Mutations in an antibody Fv against an HTH hxlR-type domain-containing protein

The target is a bacterial HTH hxlR-type domain-containing protein.

Target sequence: MVLDHKLVFTADEVYCPVRATLALLGQKWVPHIIYELIGGKRRFNELATVVGGCNSRTLRDRLRALEELEIVSRRIVETMPPWVEYELTSRGRELAQALSGLEAWGRRYMMPPA

Starting Fv: VH: QVQLQESGPGLVKPSETLSLTCTVSGFPVFLGSSHWVRQAPGKGLEWLGVIKVTESTNYNTPFTSRLTISVDTSKNQFSLKLSSVTAADTAVYYCARTLFMELEHWGQGTLVTVSS VL: EIVLTQSPDFQSVTPKEKVTITCRASQSVGYDLHWYQQKPDQSPKLLIKHADERMSGIPSRFSGSGSGTDFTLTINSLEAEDAATYYCQQDYYRPWTFGQGTKLEIK

Predicted complex (target, then binder):
Amino acid sequence: MVLDHKLVFTADEVYCPVRATLALLGQKWVPHIIYELIGGKRRFNELATVVGGCNSRTLRDRLRALEELEIVSRRIVETMPPWVEYELTSRGRELAQALSGLEAWGRRYMMPPA
Amino acid sequence: QVQLQESGPGLVKPSETLSLTCTVSGFPVFLGSSHWVRQAPGKGLEWLGVIKVTESTNYNTPFTSRLTISVDTSKNQFSLKLSSVTAADTAVYYCARTLFMELEHWGQGTLVTVSS
Amino acid sequence: EIVLTQSPDFQSVTPKEKVTITCRASQSVGYDLHWYQQKPDQSPKLLIKHADERMSGIPSRFSGSGSGTDFTLTINSLEAEDAATYYCQQDYYRPWTFGQGTKLEIK
Repeated sequence: MVLDHKLVFTADEVYCPVRATLALLGQKWVPHIIYELIGGKRRFNELATVVGGCNSRTLRDRLRALEELEIVSRRIVETMPPWVEYELTSRGRELAQALSGLEAWGRRYMMPPA
Repeated sequence: QVQLQESGPGLVKPSETLSLTCTVSGFPVFLGSSHWVRQAPGKGLEWLGVIKVTESTNYNTPFTSRLTISVDTSKNQFSLKLSSVTAADTAVYYCARTLFMELEHWGQGTLVTVSS
Repeated sequence: EIVLTQSPDFQSVTPKEKVTITCRASQSVGYDLHWYQQKPDQSPKLLIKHADERMSGIPSRFSGSGSGTDFTLTINSLEAEDAATYYCQQDYYRPWTFGQGTKLEIK
């Protein structure tokens, strides 16, 4: 289960939305997928290429989870041949906006040696 | 552990509204999608619809005019209302949930009979 | 709407034999095809997700394969406890649909 009970509840069994958000963002590839969708819609194979290093099964699982939370929307453009596009929803764009502080922090502290 | 339990009347008169509630324990109802599936006696499984985390709904085509799925986050429950029932709506009704995966969590099912 | 057609509708099988159940989709569903087992008077139980991923606790004699329109559930050495009705289900397109079911009985 992606959002395990111990990751989203406090020790006192209180649901914590910050813990739930961190559990989601802690899933491998989830922040990368959100980042690569900021610029607009992408097909599955385009996402696989730009995210890089993510096998197709994992990418499908992550996109399904993001779709379940309505952070990403999936649209079937064509059925023959299959053409599916993914795009951030309005709540997905709000999450991407919330992550912008991480970009600034990363540019400051996660730079490669010159 | 996630547990689902259907509740509601087992007998409904024709033309009336079938109303069921699913009580979710062990996980918040607003995290994940909540589904209803039914099975007429001796028949296969039929997906009725879903209510998603945004409370938007999606219903199977034959039910779009008669079906309402709703959620009550304060009680950690979701519900089904099916209006204008006939004998064809006699079935075992299951609630089921996805949490980023397929229909992994199912209630035990409740038989609803539509009869005068 | 996507129609899932299972074959066979019914099969009587000798224990320890290999059983193959097929599911054909009217349009491609990619890998978004799942298999359920339902024993009498029980809720459906998810066996295999995404065509070939066996759920935790499911015996290794169950396997799935396929993609697109043609999918197969295989029970490699049938046990008496495997007598049940099996359903495929797709969640690629809305509405979600189930196959009509395949009932397995033990000879």

All structures and binding effects described here are predicted by computation, and none has been measured.

The first step makes H:Phe30Leu and H:Ser33Glu in the starting design, the initial reference (H: and L: mark the heavy and light chains, target residues have no prefix, and each chain is numbered sequentially). In CDR-H1, H:Phe30 rests against Tyr15 and H:Ser33 hydrogen-bonds to Glu68. The variant is predicted to bind much more weakly and is set aside. No reliable complex emerges, but a plausible cause is repulsion between the new glutamate and Glu68.

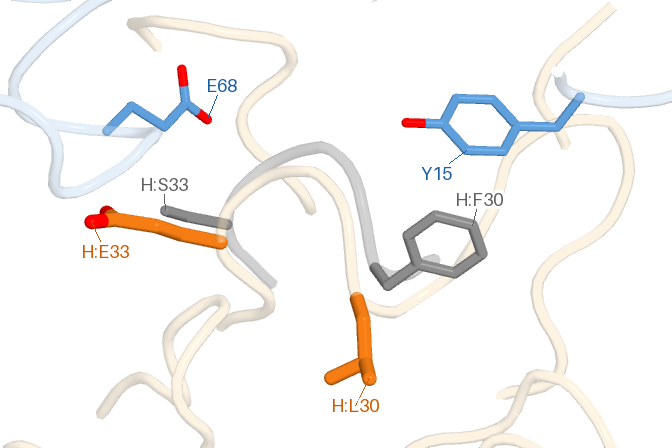
H:Ser33Glu and H:Phe30Leu beside Tyr15 and Glu68, with old side chains gray, new ones orange and target residues blue. Dashes in these pictures mark polar contacts in a single prediction; the text follows the consensus of the predictions, so the two can differ.

Step 2 combines L:Asp91Ser and L:Tyr93Lys in CDR-L3, where the aspartate forms a salt bridge with Arg64 and the tyrosine lies against Ile76 and Thr79. Computed binding goes down sharply, and the Fv cannot be placed with confidence. Removing an acid and adding a base probably suits this arginine-rich surface poorly, although lost aromatic packing could also contribute.

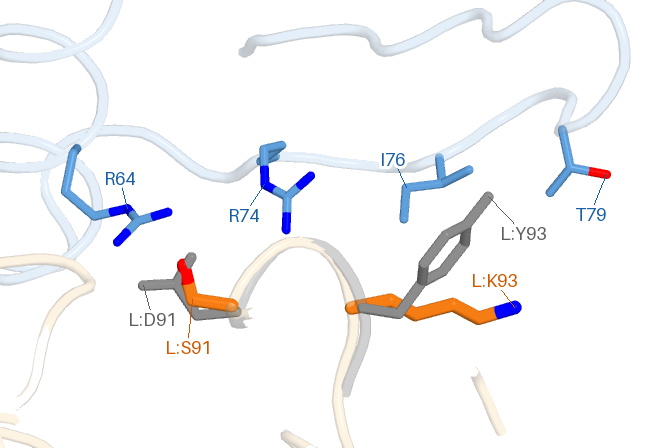
L:Tyr93Lys and L:Asp91Ser, overlaid on the reference pose, with Arg64, Arg74, Ile76 and Thr79.

Step 3 makes H:Phe100Glu in CDR-H3 and L:Tyr31Asp in CDR-L1. The phenylalanine contacts Val2, Leu3, Ala65, Glu68 and Leu69, while the tyrosine only grazes Arg60. The variant is predicted to bind more tightly and becomes the reference. H:Glu100 hydrogen-bonds to the Val2 backbone and touches Val2 and Ala65, and L:Asp31 forms a salt bridge with Arg60. Nearby, H:Leu31 reaches Leu3 and H:Met101 gains a backbone hydrogen bond to Glu68. The new polar contacts may outweigh the lost packing, but neither mutation can be credited alone.

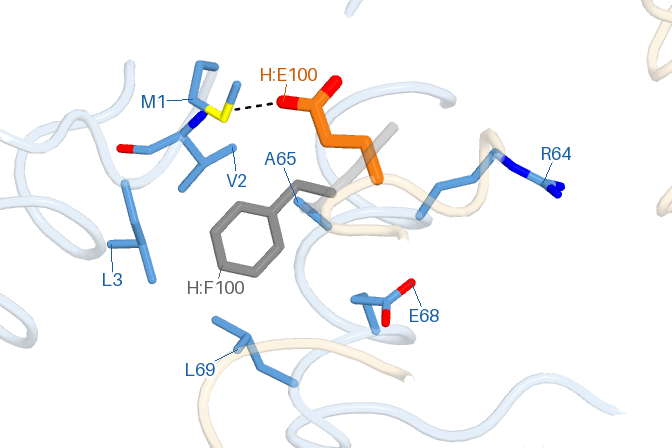
H:Phe100Glu among Met1, Val2, Leu3, Arg64, Ala65, Glu68 and Leu69.

Step 4 pairs H:Gly32Ala with L:Tyr92Thr. The glycine has marginal contact with Glu68; the tyrosine makes a backbone hydrogen bond to Arg74 and lies against Arg74, Ile76 and Pro82. The pair ranks lower than the reference. Alanine adds little contact, and threonine keeps the backbone bond but loses the ring's packing. H:Met101 also loses its bond to Glu68. These losses apparently exceed the gains from H:Leu99 touching Val2 and L:Asp32 pairing with Arg74.

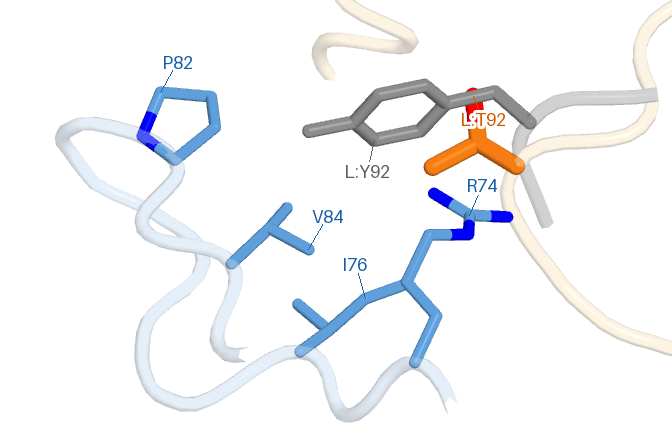
L:Tyr92Thr with Arg74, Ile76, Pro82 and Val84.

In step 5, H:Phe27Tyr changes a ring that contacts Leu3, and H:Ser33Arg replaces a serine bonded to Glu68 through both backbone and side chain. Together they are predicted to weaken binding. The tyrosine touches Val2 and Leu3 and hydrogen-bonds to the Leu3 backbone. The arginine bonds to the Glu67 backbone and pairs with Glu70, but merely rests against Glu68, while H:Thr54 loses its hydrogen bonds to Glu70. The long side chain may disrupt a close-fitting polar network despite its complementary charge.

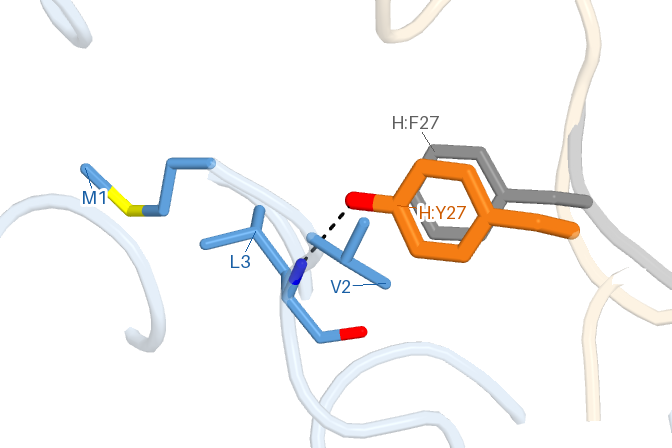
H:Phe27Tyr next to Met1, Val2 and Leu3.

Step 6 is the single mutation H:Val53Asn, at a CDR-H2 residue packed against Leu69 and Glu70. Computed binding drops steeply. There is no dependable model of the complex, but the result suggests that a polar amide substitutes poorly for compact hydrophobic contact beside Leu69.

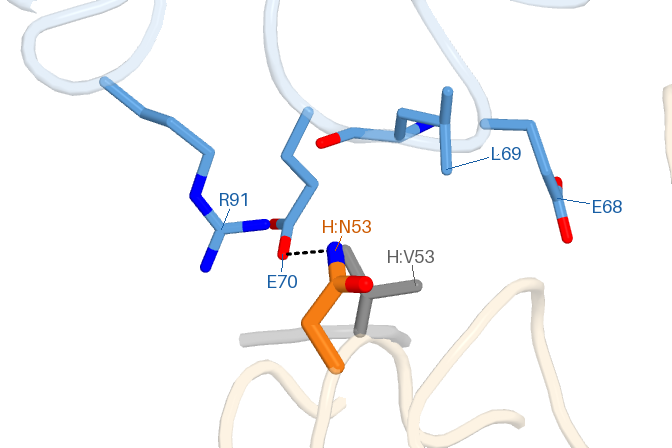
H:Val53Asn with Glu68, Leu69, Glu70 and Arg91.

Step 7 introduces H:Thr54Ala and the reversion L:Asp31Tyr. The threonine holds Glu70 through backbone and side-chain hydrogen bonds, and the aspartate pairs with Arg60. This variant ranks far lower, and its binding geometry is uncertain. The missing hydroxyl and the missing charge are both reasonable explanations, and this step cannot separate them.

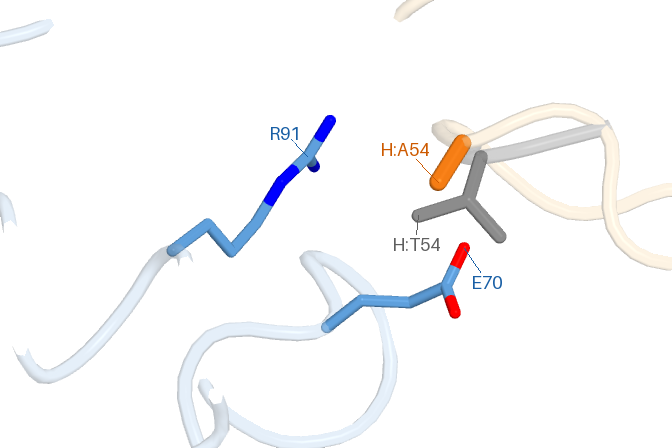
H:Thr54Ala beside Glu70 and Arg91.

Step 8 tests L:Asp52Tyr at a CDR-L2 position that forms a salt bridge with Arg57. The mutant is predicted to bind more weakly. Tyrosine still lies against Arg57, but contacts from H:Glu100 to Val2 and from L:Tyr92 to Arg74 are reduced. Charge pairing seems to serve Arg57 better than aromatic packing does.

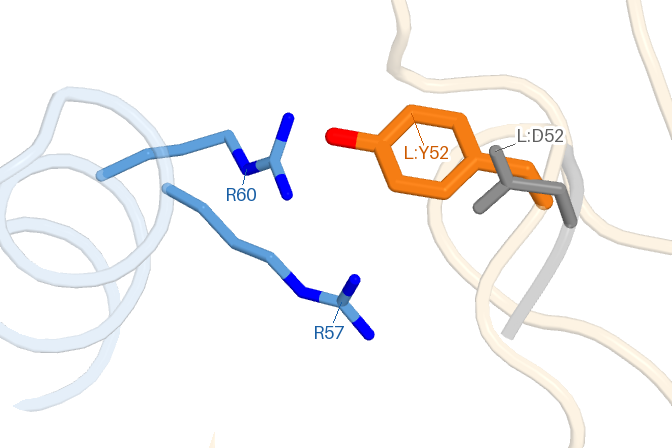
L:Asp52Tyr with Arg57 and Arg60.

Step 9 combines H:Ser33Arg with H:Met101Phe. Both original residues hydrogen-bond to Glu68, the methionine through its backbone while also packing against Arg64 and Glu68. Computed binding goes down by a large margin, leaving no trustworthy pose. Two bulkier side chains may crowd the space around Glu68.

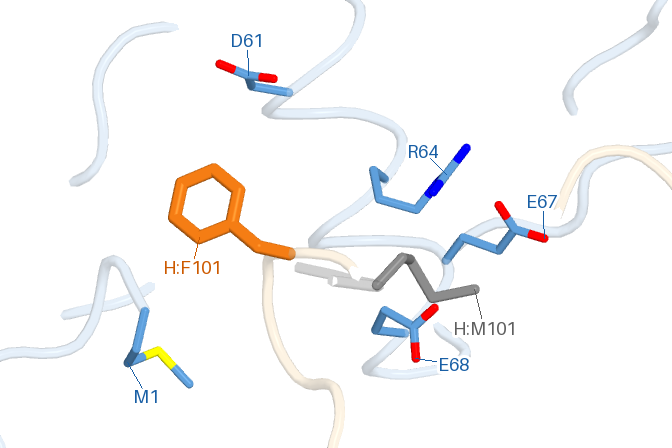
H:Met101Phe among Met1, Asp61, Arg64, Glu67 and Glu68.

In step 10, H:Leu31Val shortens a residue touching Leu3 and Tyr15, and H:Thr54His replaces the hydrogen-bonding partner of Glu70. The combination is predicted to weaken binding greatly. Its contacts cannot be assigned, but valine may fall short of the hydrophobic patch, and histidine may not reproduce the geometry of the threonine hydroxyl.

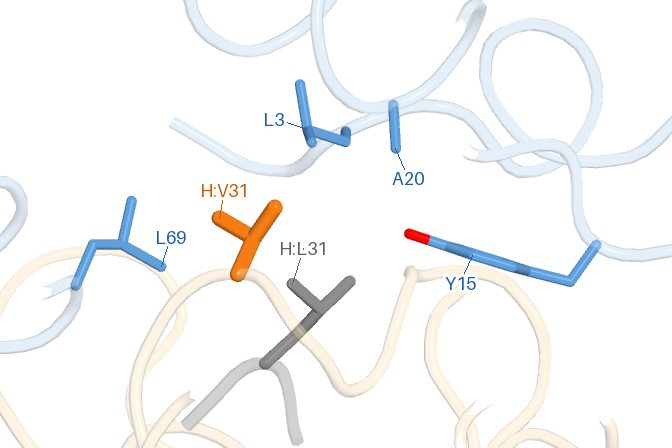
H:Leu31Val with Leu3, Tyr15, Ala20 and Leu69.

Step 11 makes H:Val53His and L:Tyr93Trp, where the valine contacts Leu69 and Glu70 and the tyrosine contacts Ile76. The variant ranks far below the reference and has no well-defined placement. As with asparagine, a larger and more polar residue may fit badly in place of H:Val53, though the tryptophan could share responsibility.

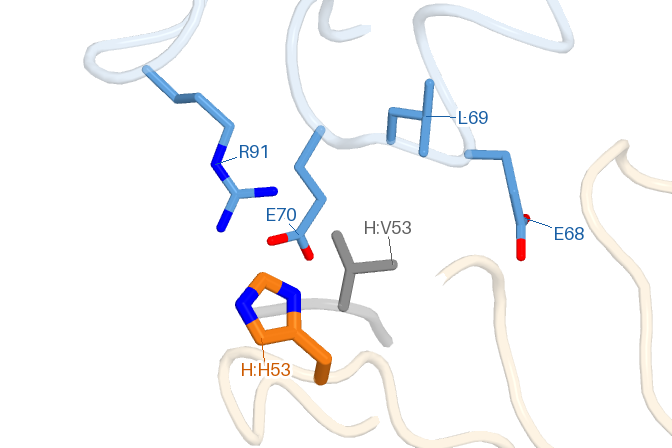
H:Val53His beside Glu68, Leu69, Glu70 and Arg91.

Step 12 pairs H:Ser33Asp, at the serine bonded to Glu68, with L:Asp32Asn, at an aspartate salt-bridged to Arg64. The resulting Fv is predicted to bind far more weakly. Without a reliable structure, the explanation rests on chemistry: one mutation probably puts like charges together, and the other neutralizes a partner of Arg64.

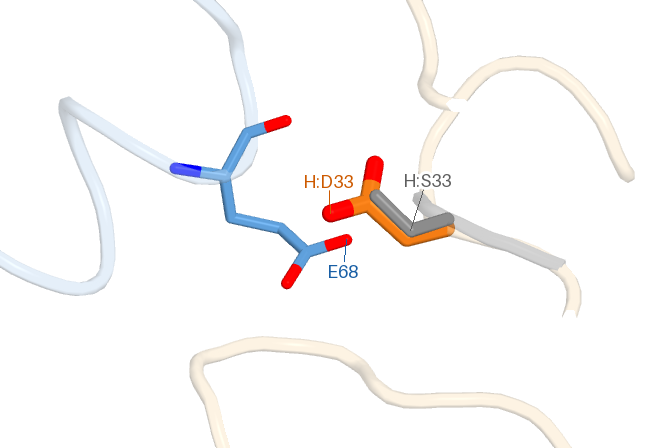
H:Ser33Asp, overlaid on the reference pose, with Glu68.

Step 13 introduces H:Phe30Gln and H:Thr98Arg. The phenylalanine sits against Tyr15, and the threonine, in CDR-H3, hydrogen-bonds to Glu68. Computed binding goes down. Glutamine makes no persistent contact, while arginine forms a salt bridge with Glu68 but comes close to Arg64, and H:Met101 loses its backbone bond to Glu68. Repulsion and lost contacts likely outweigh the new ion pair.

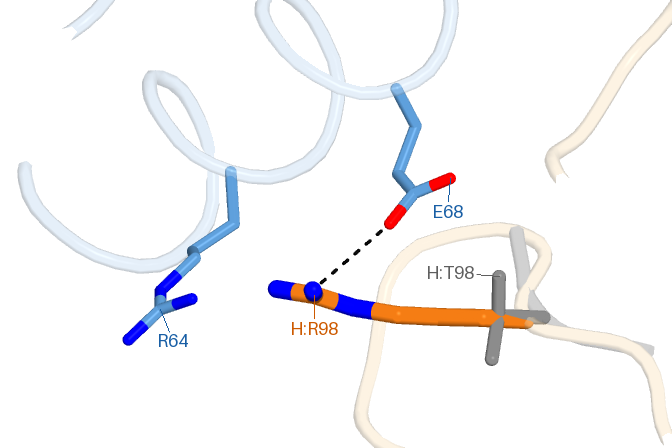
H:Thr98Arg with Arg64 and Glu68.

Step 14 changes the same partner of Glu68 on its own, as H:Thr98Tyr. The mutant ranks lower. Tyrosine hydrogen-bonds to Arg64 and lies against Glu68, but H:Met101 loses both its packing and its backbone bond there. A small hydroxyl side chain appears to engage Glu68 while leaving room for its neighbor.

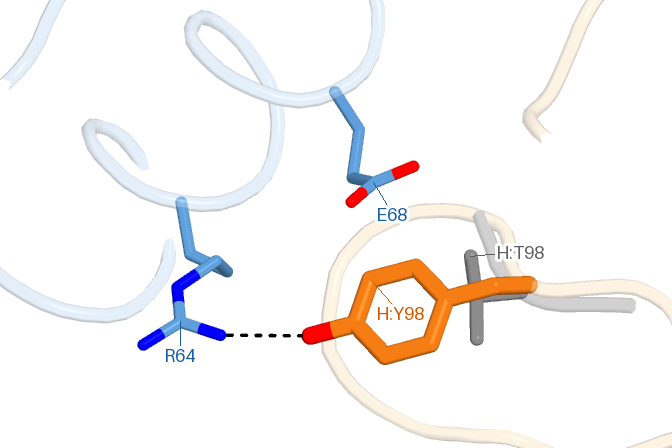
H:Thr98Tyr beside Arg64 and Glu68.

Step 15 makes H:Glu102Ile, at a CDR-H3 residue that only brushes Arg64. The mutation is predicted to strengthen binding greatly and is carried into the reference. Isoleucine has equally slight contact with Arg64. H:Met101 gains contact with Glu67, while H:Glu100 loses packing with Val2 and L:Tyr92 with Arg74. These small shifts do not explain the size of the gain; an effect on loop conformation or overall charge is possible.

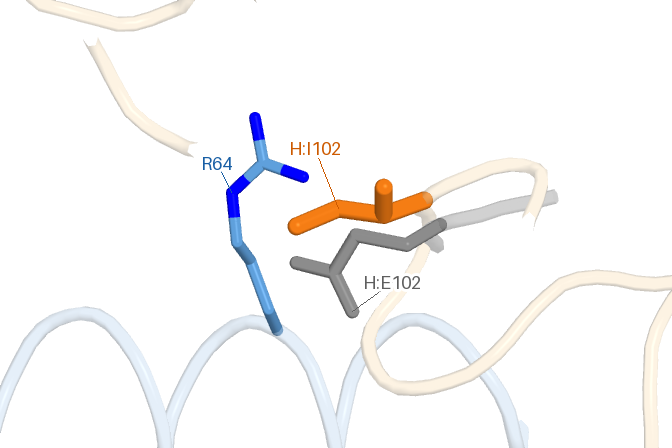
H:Glu102Ile with Arg64.

Step 16 combines H:Phe27Met, at the ring touching Leu3, with H:Glu104Phe, at a CDR-H3 position without stable target contact. Computed binding goes up, and this variant becomes the reference. Methionine contacts Val8, whereas the new phenylalanine still has no consistent partner on the target. A flexible side chain may fit the target's N-terminal segment better, or removing another CDR-H3 acid may help indirectly.

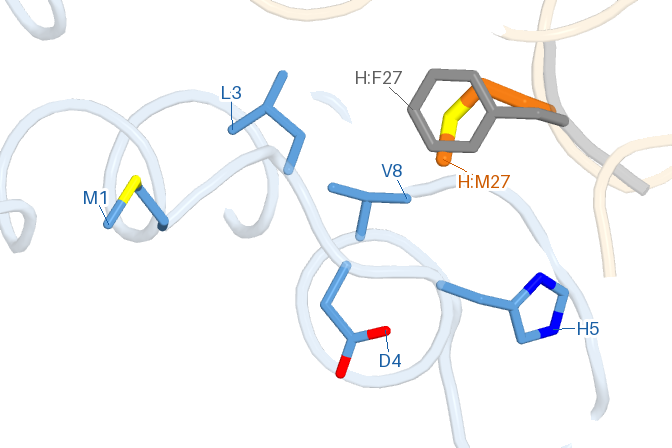
H:Phe27Met among Met1, Leu3, Asp4, His5 and Val8.

Step 17 tests L:His50Phe in CDR-L2, where histidine hydrogen-bonds to Arg60 and lies against Arg60 and Arg64. Predicted binding is essentially unchanged, so the reference is retained. Phenylalanine preserves the packing without the hydrogen bond. The L:Asp31 salt bridge to Arg60 and the H:Glu100 backbone bond to Arg64 disappear, but L:Asp32 gains a salt bridge with Arg74, and L:Glu53 no longer sits close to the like-charged Asp61. These changes may roughly cancel.

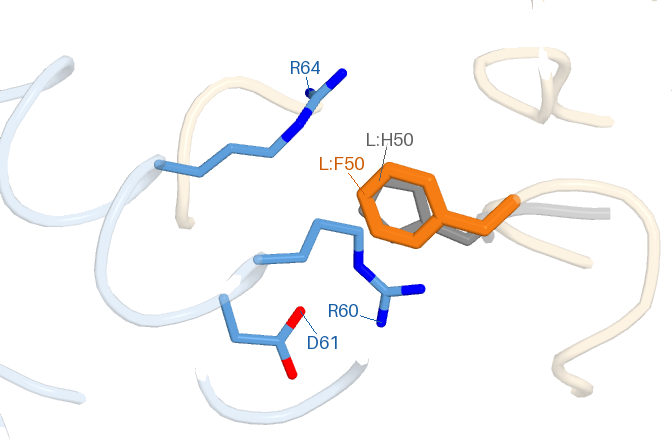
L:His50Phe with Arg60, Asp61 and Arg64.

The best design overall comes from step 16. It carries H:Phe27Met, H:Phe100Glu, H:Glu102Ile, H:Glu104Phe and L:Tyr31Asp, has a confidently modelled interface, and is predicted to bind far more tightly than the starting Fv.

Final Fv: VH: QVQLQESGPGLVKPSETLSLTCTVSGMPVFLGSSHWVRQAPGKGLEWLGVIKVTESTNYNTPFTSRLTISVDTSKNQFSLKLSSVTAADTAVYYCARTLEMILFHWGQGTLVTVSS VL: EIVLTQSPDFQSVTPKEKVTITCRASQSVGDDLHWYQQKPDQSPKLLIKHADERMSGIPSRFSGSGSGTDFTLTINSLEAEDAATYYCQQDYYRPWTFGQGTKLEIK

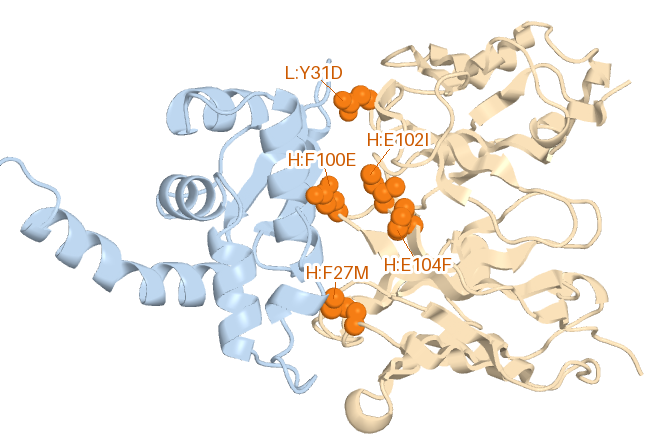
The final complex, with the target pale blue, the Fv pale orange and side chains that differ from the start as orange spheres.

Against this target, the predictions favor small hydrogen-bonding residues facing the glutamates: H:Ser33 and H:Thr98 at Glu68, supported by the backbones of H:Glu100 and H:Met101, and H:Thr54 at Glu70. They favor acids facing the arginines, with L:Asp52 and L:Glu53 at Arg57, L:Asp31 and L:Glu53 at Arg60, and L:Asp32 and L:Asp91 at Arg64. Hydrophobic contacts complete the modelled interface. H:Val53 meets Leu69; H:Met27, H:Pro28, H:Phe30 and H:Leu31 cover the patch formed by Leu3, Val8, Phe9 and Tyr15; and L:Tyr92 and L:Tyr93 lie against Ile76. Isoleucine is strongly preferred to glutamate at H:102 despite minimal contact, while L:50 accepts either histidine or phenylalanine.

The predictions argue against a polar residue at H:53, a bulky one at H:98 and trading the acid at L:52 for a ring, each on the evidence of a single mutation. Paired mutations suggest, less firmly, avoiding a charge of either sign at H:33, loss of the H:54 hydroxyl, removal of the acids facing Arg60 and Arg64, and smaller side chains against Tyr15 and Ile76.